# A nanobody against a bacterial beta-ketoacyl synthase domain

The nanobody covered a patch of helices, a short strand and an adjoining loop on a bacterial beta-ketoacyl synthase N-terminal domain-containing protein. This surface mixed hydrophobic side chains with charged ones. All structures and binding outcomes described here came from computation, and none was measured.

Target sequence: MNKFFITAHNCVTAADACGARLGTRFRRMDLSSQLALLAVESFAPHFESTPRDRVAIVLAARAGSLPTDVNFWEGRNAAGGLSPTIFTYTLPSAGIGEIAIRHRLTGPNLCFVGDSRDVLVEAKDFLRRNEADACVCVFVDVASPAFRKMIGCTEAAKATAALLQRNGPGLPANEFNLLSV

Starting nanobody: QVQLQESGGGLVQPGGSLRLSCAASGRTYSYYVDGWFRQAPGKGREFVASISNSDGDTDYTDSVKGRFTISRDNAKNTMYLQMNNLKPEDTATYYCARSDSSILTTSGHLYQHWGQGTQVTVSS

Folding the sequences together gives this model.
Amino acid sequence: MNKFFITAHNCVTAADACGARLGTRFRRMDLSSQLALLAVESFAPHFESTPRDRVAIVLAARAGSLPTDVNFWEGRNAAGGLSPTIFTYTLPSAGIGEIAIRHRLTGPNLCFVGDSRDVLVEAKDFLRRNEADACVCVFVDVASPAFRKMIGCTEAAKATAALLQRNGPGLPANEFNLLSV
Amino acid sequence: QVQLQESGGGLVQPGGSLRLSCAASGRTYSYYVDGWFRQAPGKGREFVASISNSDGDTDYTDSVKGRFTISRDNAKNTMYLQMNNLKPEDTATYYCARSDSSILTTSGHLYQHWGQGTQVTVSS
Repeated sequence: MNKFFITAHNCVTAADACGARLGTRFRRMDLSSQLALLAVESFAPHFESTPRDRVAIVLAARAGSLPTDVNFWEGRNAAGGLSPTIFTYTLPSAGIGEIAIRHRLTGPNLCFVGDSRDVLVEAKDFLRRNEADACVCVFVDVASPAFRKMIGCTEAAKATAALLQRNGPGLPANEFNLLSV
Repeated sequence: QVQLQESGGGLVQPGGSLRLSCAASGRTYSYYVDGWFRQAPGKGREFVASISNSDGDTDYTDSVKGRFTISRDNAKNTMYLQMNNLKPEDTATYYCARSDSSILTTSGHLYQHWGQGTQVTVSS
């Protein structure tokens, strides 16, 4: 019965970040934050009338960097524990902050490592619990240069984003896949 | 919905000039970036120039810097591209576009609204 809608969606890549101009603050951001901010930039008209404390943000980074790294290091450090270096690559928490600052959003936010489907689950929960009237949803698929080299990954960094709201017009949220944007 | 309509294309000799216009109608957002893109036969669509409505800042692709000027007349809700010293490699269909964003971008897929295109042919 709780029907929610995707009223905007976007996908951006490292090439898009390279071609974007937003001053020196943007150029100093890490790639994950650049992608997140750029992916949601065009959403502002869709929530312009929503009070800023009623817009939530849910941002997730690709699962697979931390669980894989934990298994790898536990196998190598059975007596000790995890390398501090591995933890420095695990959360793109700066990206959620940059979105909140730029759009002056003061609603609840959540950042985690997980699956893109979990982003929409958490976003819907904010709306169901009446903690927000809209949710900016972001999934960032970025690995650090060091991590990419370690695992042999050559995939380009990207972010996909969607705006979840109580009313349309838009795609019913149950028909939307954040990775298929 | 924003609707965009280009005009001003045509046939011109090398070294000549043209001015393209893009008239916008419909709903206006507080912030947007207007841009020109072009597509030559058999090639992908490429960025030409952009202008922000918020501060008037502009960006140009390298091959047109110093020859092309993007501008906007807010009273007429119209964007222009003045093209001087035209070369045969400038031959293309030119599209105006608008992004619901305050970020200047060269990425065409980040523009939500597009015109129908106007042909520019530079030939002897």

Residues are numbered sequentially along each chain, without an antibody numbering scheme. At the start, the nanobody's third binding loop, CDR3, lay across the target's Val12, Asp16, Leu38 and Glu41, while CDR2 met Arg21 and CDR1 touched Pro45. Each design was compared with its parent, the best design up to that point. Changed residues always belong to the nanobody, and their contact partners to the target.

## Along the CDR3 loop

The first design changed aspartate 100 to leucine, replacing a side chain that packed against Pro45. The modelled interaction got much stronger, and this design became the parent. Leu100 only grazed Glu41 and Ser42, while the nanobody's Ile103 exchanged a contact with Leu22 for one with Leu37. Removing a negative charge near Glu41 may have mattered more than any new packing.

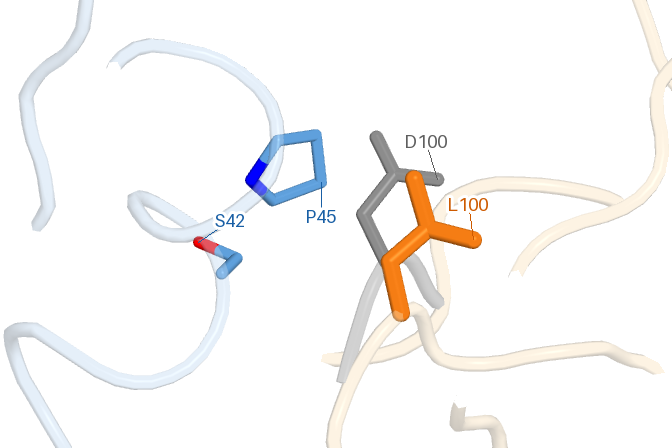
Aspartate 100 to leucine near Ser42 and Pro45, with the old side chain gray, the new one orange and target residues blue. The close-ups each come from a single predicted structure, whose polar contacts are dashed; the description keeps to bonds found in a majority of the models.

Next came threonine 105 to alanine, at a residue that only brushed Gly19 and Ala20. The change was predicted to be highly damaging and was dropped. No reliable binding pose emerged. Such light contacts did not explain the result, though threonine may have supported the loop's shape.

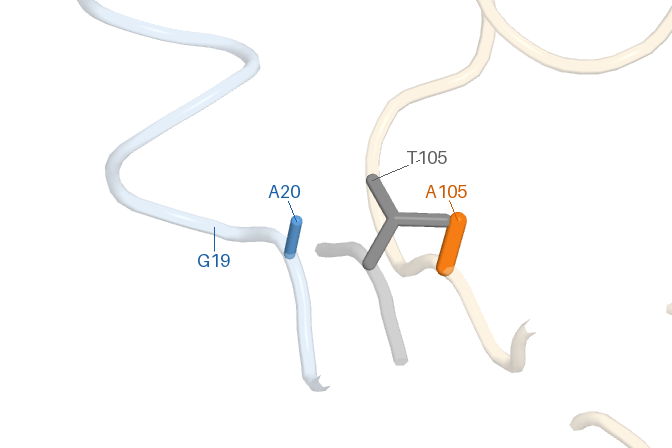
Threonine 105 to alanine beside the target's Gly19 and Ala20.

Histidine 109 to valine altered a residue that both packed on Asp16 and hydrogen-bonded to it. The modelled interaction weakened sharply, so histidine stayed. The nanobody could not be placed with confidence, plausibly because valine's side chain offers a carboxylate no hydrogen bond.

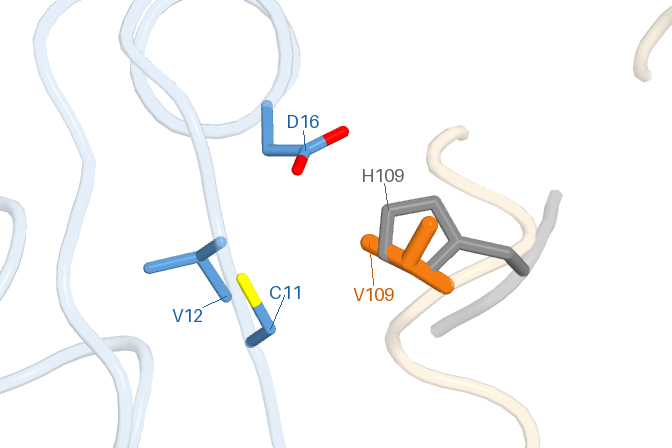
Histidine 109 to valine near the target's Cys11, Val12 and Asp16.

Leucine 100 to alanine was combined with serine 107 to proline. The leucine lay lightly against Glu41 and Ser42, and the serine hydrogen-bonded to Asp16. Predicted binding fell steeply, and neither change was kept. The pose became uncertain. Alanine offers less hydrophobic surface, and proline lacks a hydroxyl and constrains the backbone, so either could have been responsible.

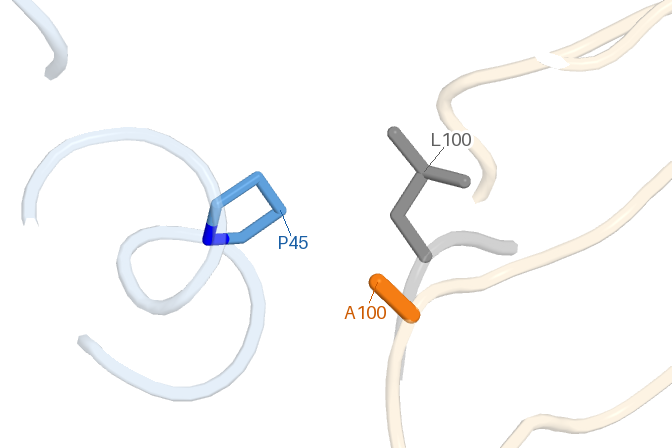
Leucine 100 to alanine beside the target's Pro45.

Another design paired arginine 27 to serine, in CDR1, with leucine 104 to tryptophan. Arg27 formed a salt bridge with Glu48, while Leu104 packed on Arg21 and shared a backbone-to-backbone hydrogen bond with it. The pair was predicted to be very damaging and was discarded. No dependable pose remained to distinguish a lost salt bridge from crowding by the large ring.

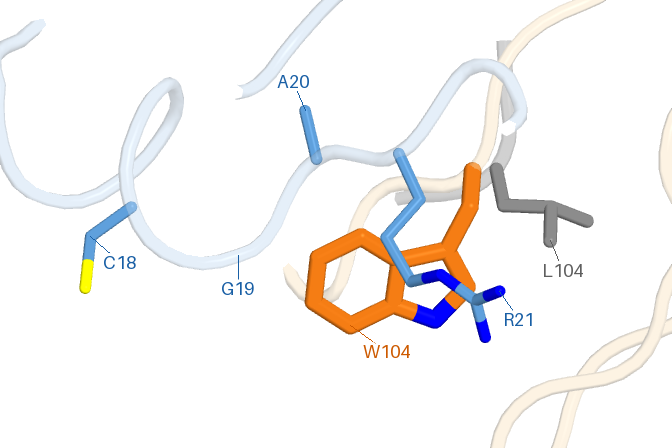
Leucine 104 to tryptophan, overlaid on the parent's pose, near target residues Cys18 to Arg21.

Leucine 104 to valine then altered that same partner of Arg21 on its own. The modelled interaction got far weaker, and leucine was retained. The pose was again unresolved. Valine is shorter and branches next to the backbone, so it may have failed to reach along the arginine's side chain.

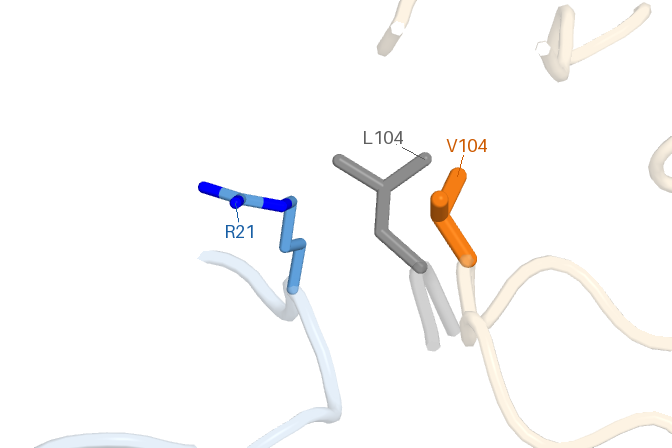
Leucine 104 to valine beside the target's Arg21.

## CDR1 together with the other loops

Tyrosine 31 to arginine was made alongside threonine 106 to lysine. The tyrosine had no consistent partner, whereas the threonine packed on Gly19 and bonded to it through the backbone. Together the changes were predicted to be advantageous, and both passed into the new parent.

Arg31 hydrogen-bonded to the target's His103, despite lying near the like charge of the target's Arg102. Lys106 kept the Gly19 packing without the backbone bond. The nanobody's Ile103 regained Leu22 and lost a contact with Arg102, and its Ser102 lost a backbone hydrogen bond to Glu41. The His103 bond may have helped, but neither change was tested alone.

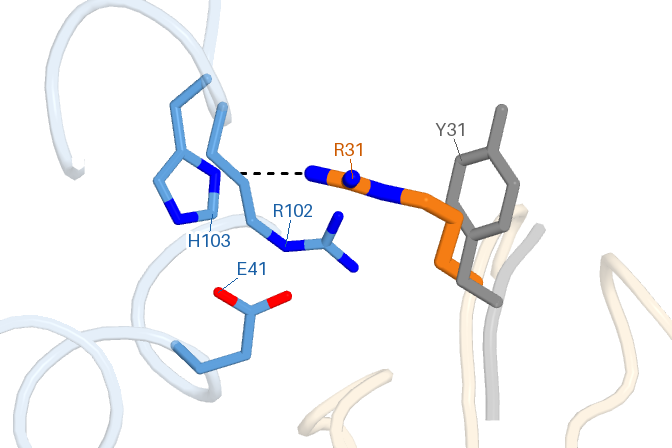
Tyrosine 31 to arginine near the target's Glu41, Arg102 and His103.

In this parent, Arg27 hydrogen-bonded to the backbone of Pro45. Changing arginine 27 to phenylalanine was predicted to be tolerated, leaving the modelled interaction about the same, and the parent stood. Phe27 found no steady partner, suggesting that the arginine's bond contributed little.

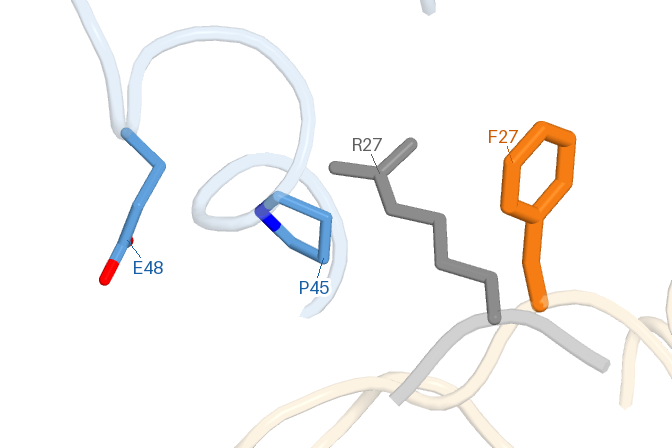
Arginine 27 to phenylalanine near the target's Pro45 and Glu48.

Leucine 104 to phenylalanine and serine 107 to aspartate replaced partners of Arg21 and Asp16, respectively. The modelled interaction became much weaker, and both were set aside. No convincing pose was found. Asp107 would have brought a negative charge toward Asp16, and the ring may have fitted poorly against Arg21, but the effects could not be separated.

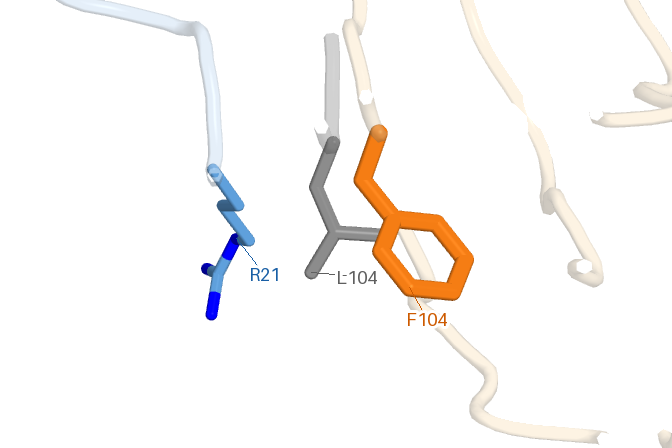
Leucine 104 to phenylalanine beside the target's Arg21.

The next design returned arginine 31 to tyrosine and changed histidine 109 to leucine. The old residues hydrogen-bonded to the target's His103 and Asp16, respectively. A large loss of binding was predicted, so the parent was unchanged. The complex had no trustworthy pose. Tyr31 had been compatible with one earlier, which cast suspicion on Leu109, a side chain as unable as valine to bond to Asp16.

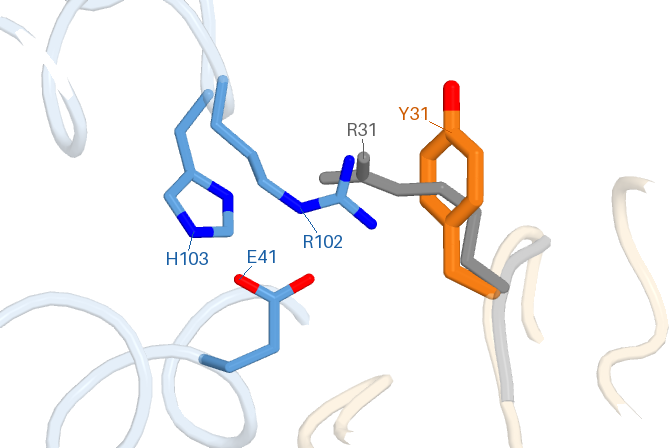
Arginine 31 to tyrosine, overlaid on the parent's pose, near the target's Glu41, Arg102 and His103.

## Around the target's Arg21 and Leu38

Arginine 27 to asparagine accompanied aspartate 57 to serine, in CDR2. Arg27 bonded to the Pro45 backbone, and Asp57 formed a salt bridge with Arg21. This combination was predicted to be strongly damaging and was not kept. Neither new residue held a steady contact. Since phenylalanine had been tolerated at 27, the lost salt bridge was the likelier cause.

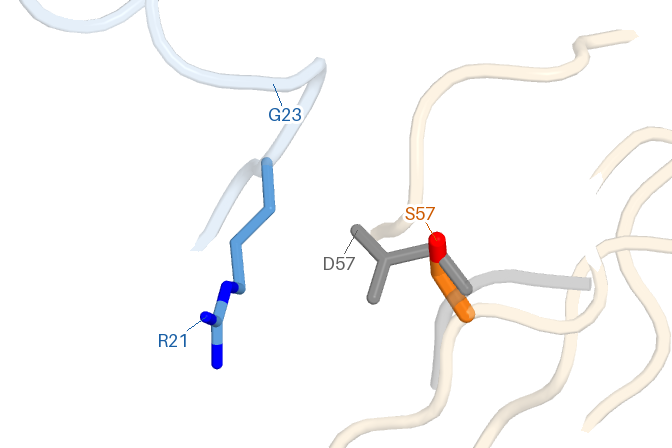
Aspartate 57 to serine near the target's Arg21 and Gly23.

Leucine 104 to glutamate put an acid in place of the side chain packed on Arg21. The modelled interaction got considerably weaker, and leucine remained. Glu104 preserved the backbone hydrogen bond but lost the packing and formed no salt bridge. As with valine, the result suggested that leucine's hydrophobic fit against the arginine mattered.

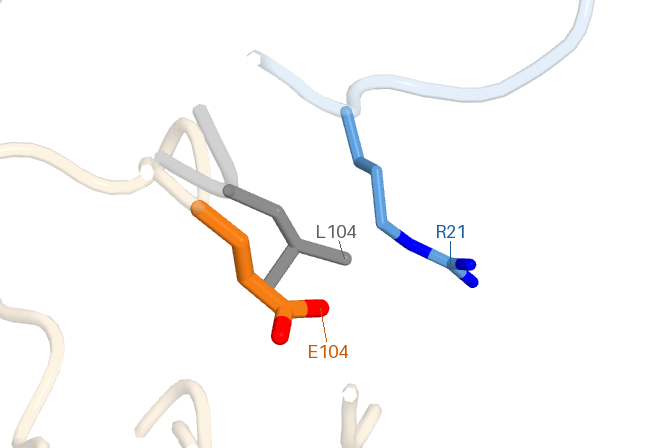
Leucine 104 to glutamate beside the target's Arg21.

Leucine 104 to isoleucine was joined by leucine 110 to isoleucine. The former lay against Arg21, and the latter packed on Val12, Asp16 and Leu38. Predicted binding dropped heavily, and the design was rejected. No pose could be assigned confidently. Isoleucine matches leucine in size but branches closer to the backbone, so shape probably mattered at one or both sites.

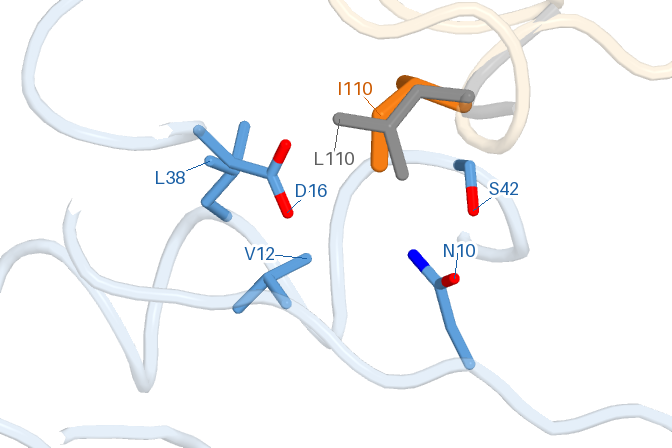
Leucine 110 to isoleucine near the target's Val12, Asp16 and Leu38.

## The faces toward Glu41 and Gly19

Serine 102 to threonine was tried with lysine 106 to valine. The serine hydrogen-bonded to the target's Glu41 and Arg102, and the lysine rested on Gly19. The changes were predicted to be severely damaging and were not carried forward. Yet Thr102 kept those bonds, and Val106 retained the packing and added a backbone bond to Gly19. The nanobody's Ile103 lost Leu37, but the contacts did not readily explain so large an effect.

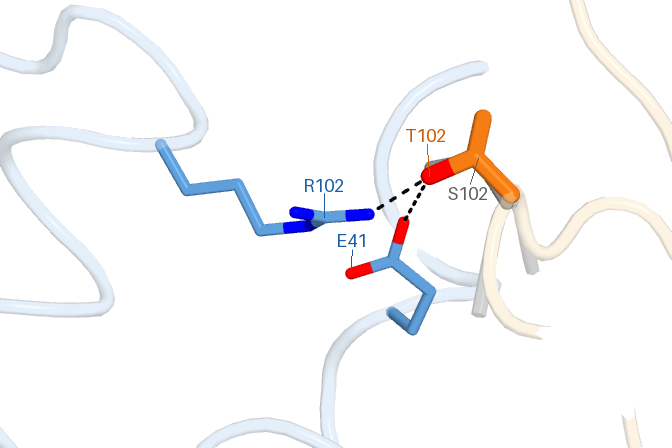
Serine 102 to threonine beside the target's Glu41 and Arg102.

Isoleucine 103 to phenylalanine was combined with leucine 104 to valine. Ile103 nestled among Leu22, Leu37, Leu38 and Glu41, next to Leu104 on Arg21. The modelled interaction was far weaker, so the parent remained. Phe103 gained Ala20 but lost Leu37, Val104 lost the backbone bond and scarcely reached Arg21, and the nanobody's Leu110 left Val12 and Leu38. Valine alone had already been predicted to be damaging, so phenylalanine's own effect stayed unknown.

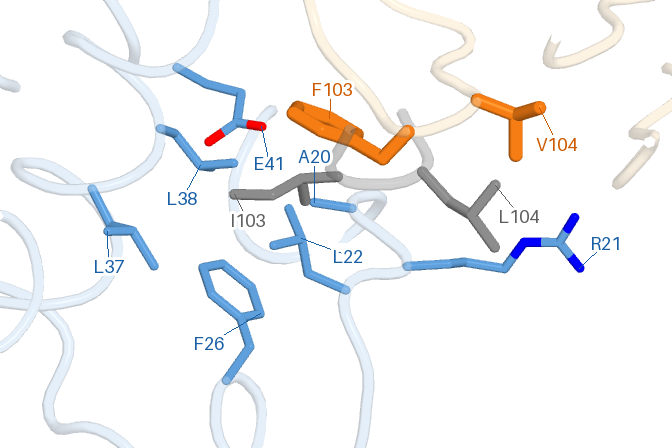
Isoleucine 103 to phenylalanine and leucine 104 to valine near the target's Arg21, Leu22, Leu37, Leu38 and Glu41.

Lysine 106 to glutamate and leucine 110 to serine replaced residues packed on Gly19 and on Val12, Asp16 and Leu38, respectively. Binding was predicted to suffer greatly, and both changes were abandoned. No credible pose resulted. Serine may have left the hydrophobic patch uncovered, or glutamate may have been repelled by Asp16.

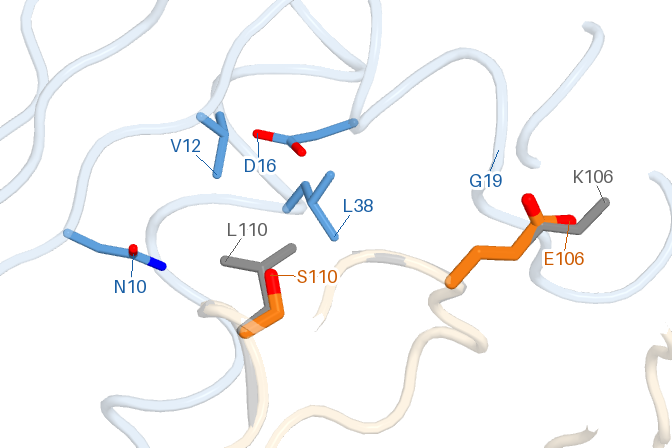
Leucine 110 to serine and lysine 106 to glutamate, overlaid on the parent's pose, near the target's Val12, Asp16, Gly19 and Leu38.

## What the target's surface favored

The best design carried aspartate 100 to leucine, tyrosine 31 to arginine and threonine 106 to lysine. Its modelled interaction was much stronger than at the start, with a confidently predicted interface in which Leu100 packed on Ser42 and Pro45.

Final nanobody: QVQLQESGGGLVQPGGSLRLSCAASGRTYSRYVDGWFRQAPGKGREFVASISNSDGDTDYTDSVKGRFTISRDNAKNTMYLQMNNLKPEDTATYYCARSLSSILTKSGHLYQHWGQGTQVTVSS

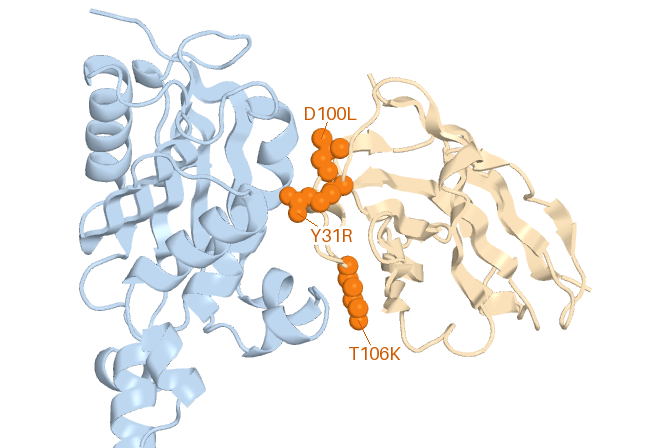
The final complex, with the target pale blue, the nanobody pale orange and side chains differing from the start as orange spheres.

The predictions favored a hydrophobic CDR3 framed by polar contacts. Leucine suited position 100 better than aspartate, and Ile103 and Leu110 covered the patch around the target's Leu38. The target's Arg21 was best served by leucine at 104 and probably an acid at 57. Its Asp16 favored hydrogen-bond donors, histidine at 109 and probably serine at 107. The nanobody's Ser102 and Thr105 were best left alone, Arg31 and Lys106 were supported as a pair, and position 27 had some freedom.

The changes to avoid, by these predictions, were shortening or charging Leu104, placing an aliphatic residue at 109 and trimming Thr105 to alanine. Paired changes also cautioned against aromatic rings at 104, extra acids near the target's Asp16 and replacing Leu110, even with isoleucine.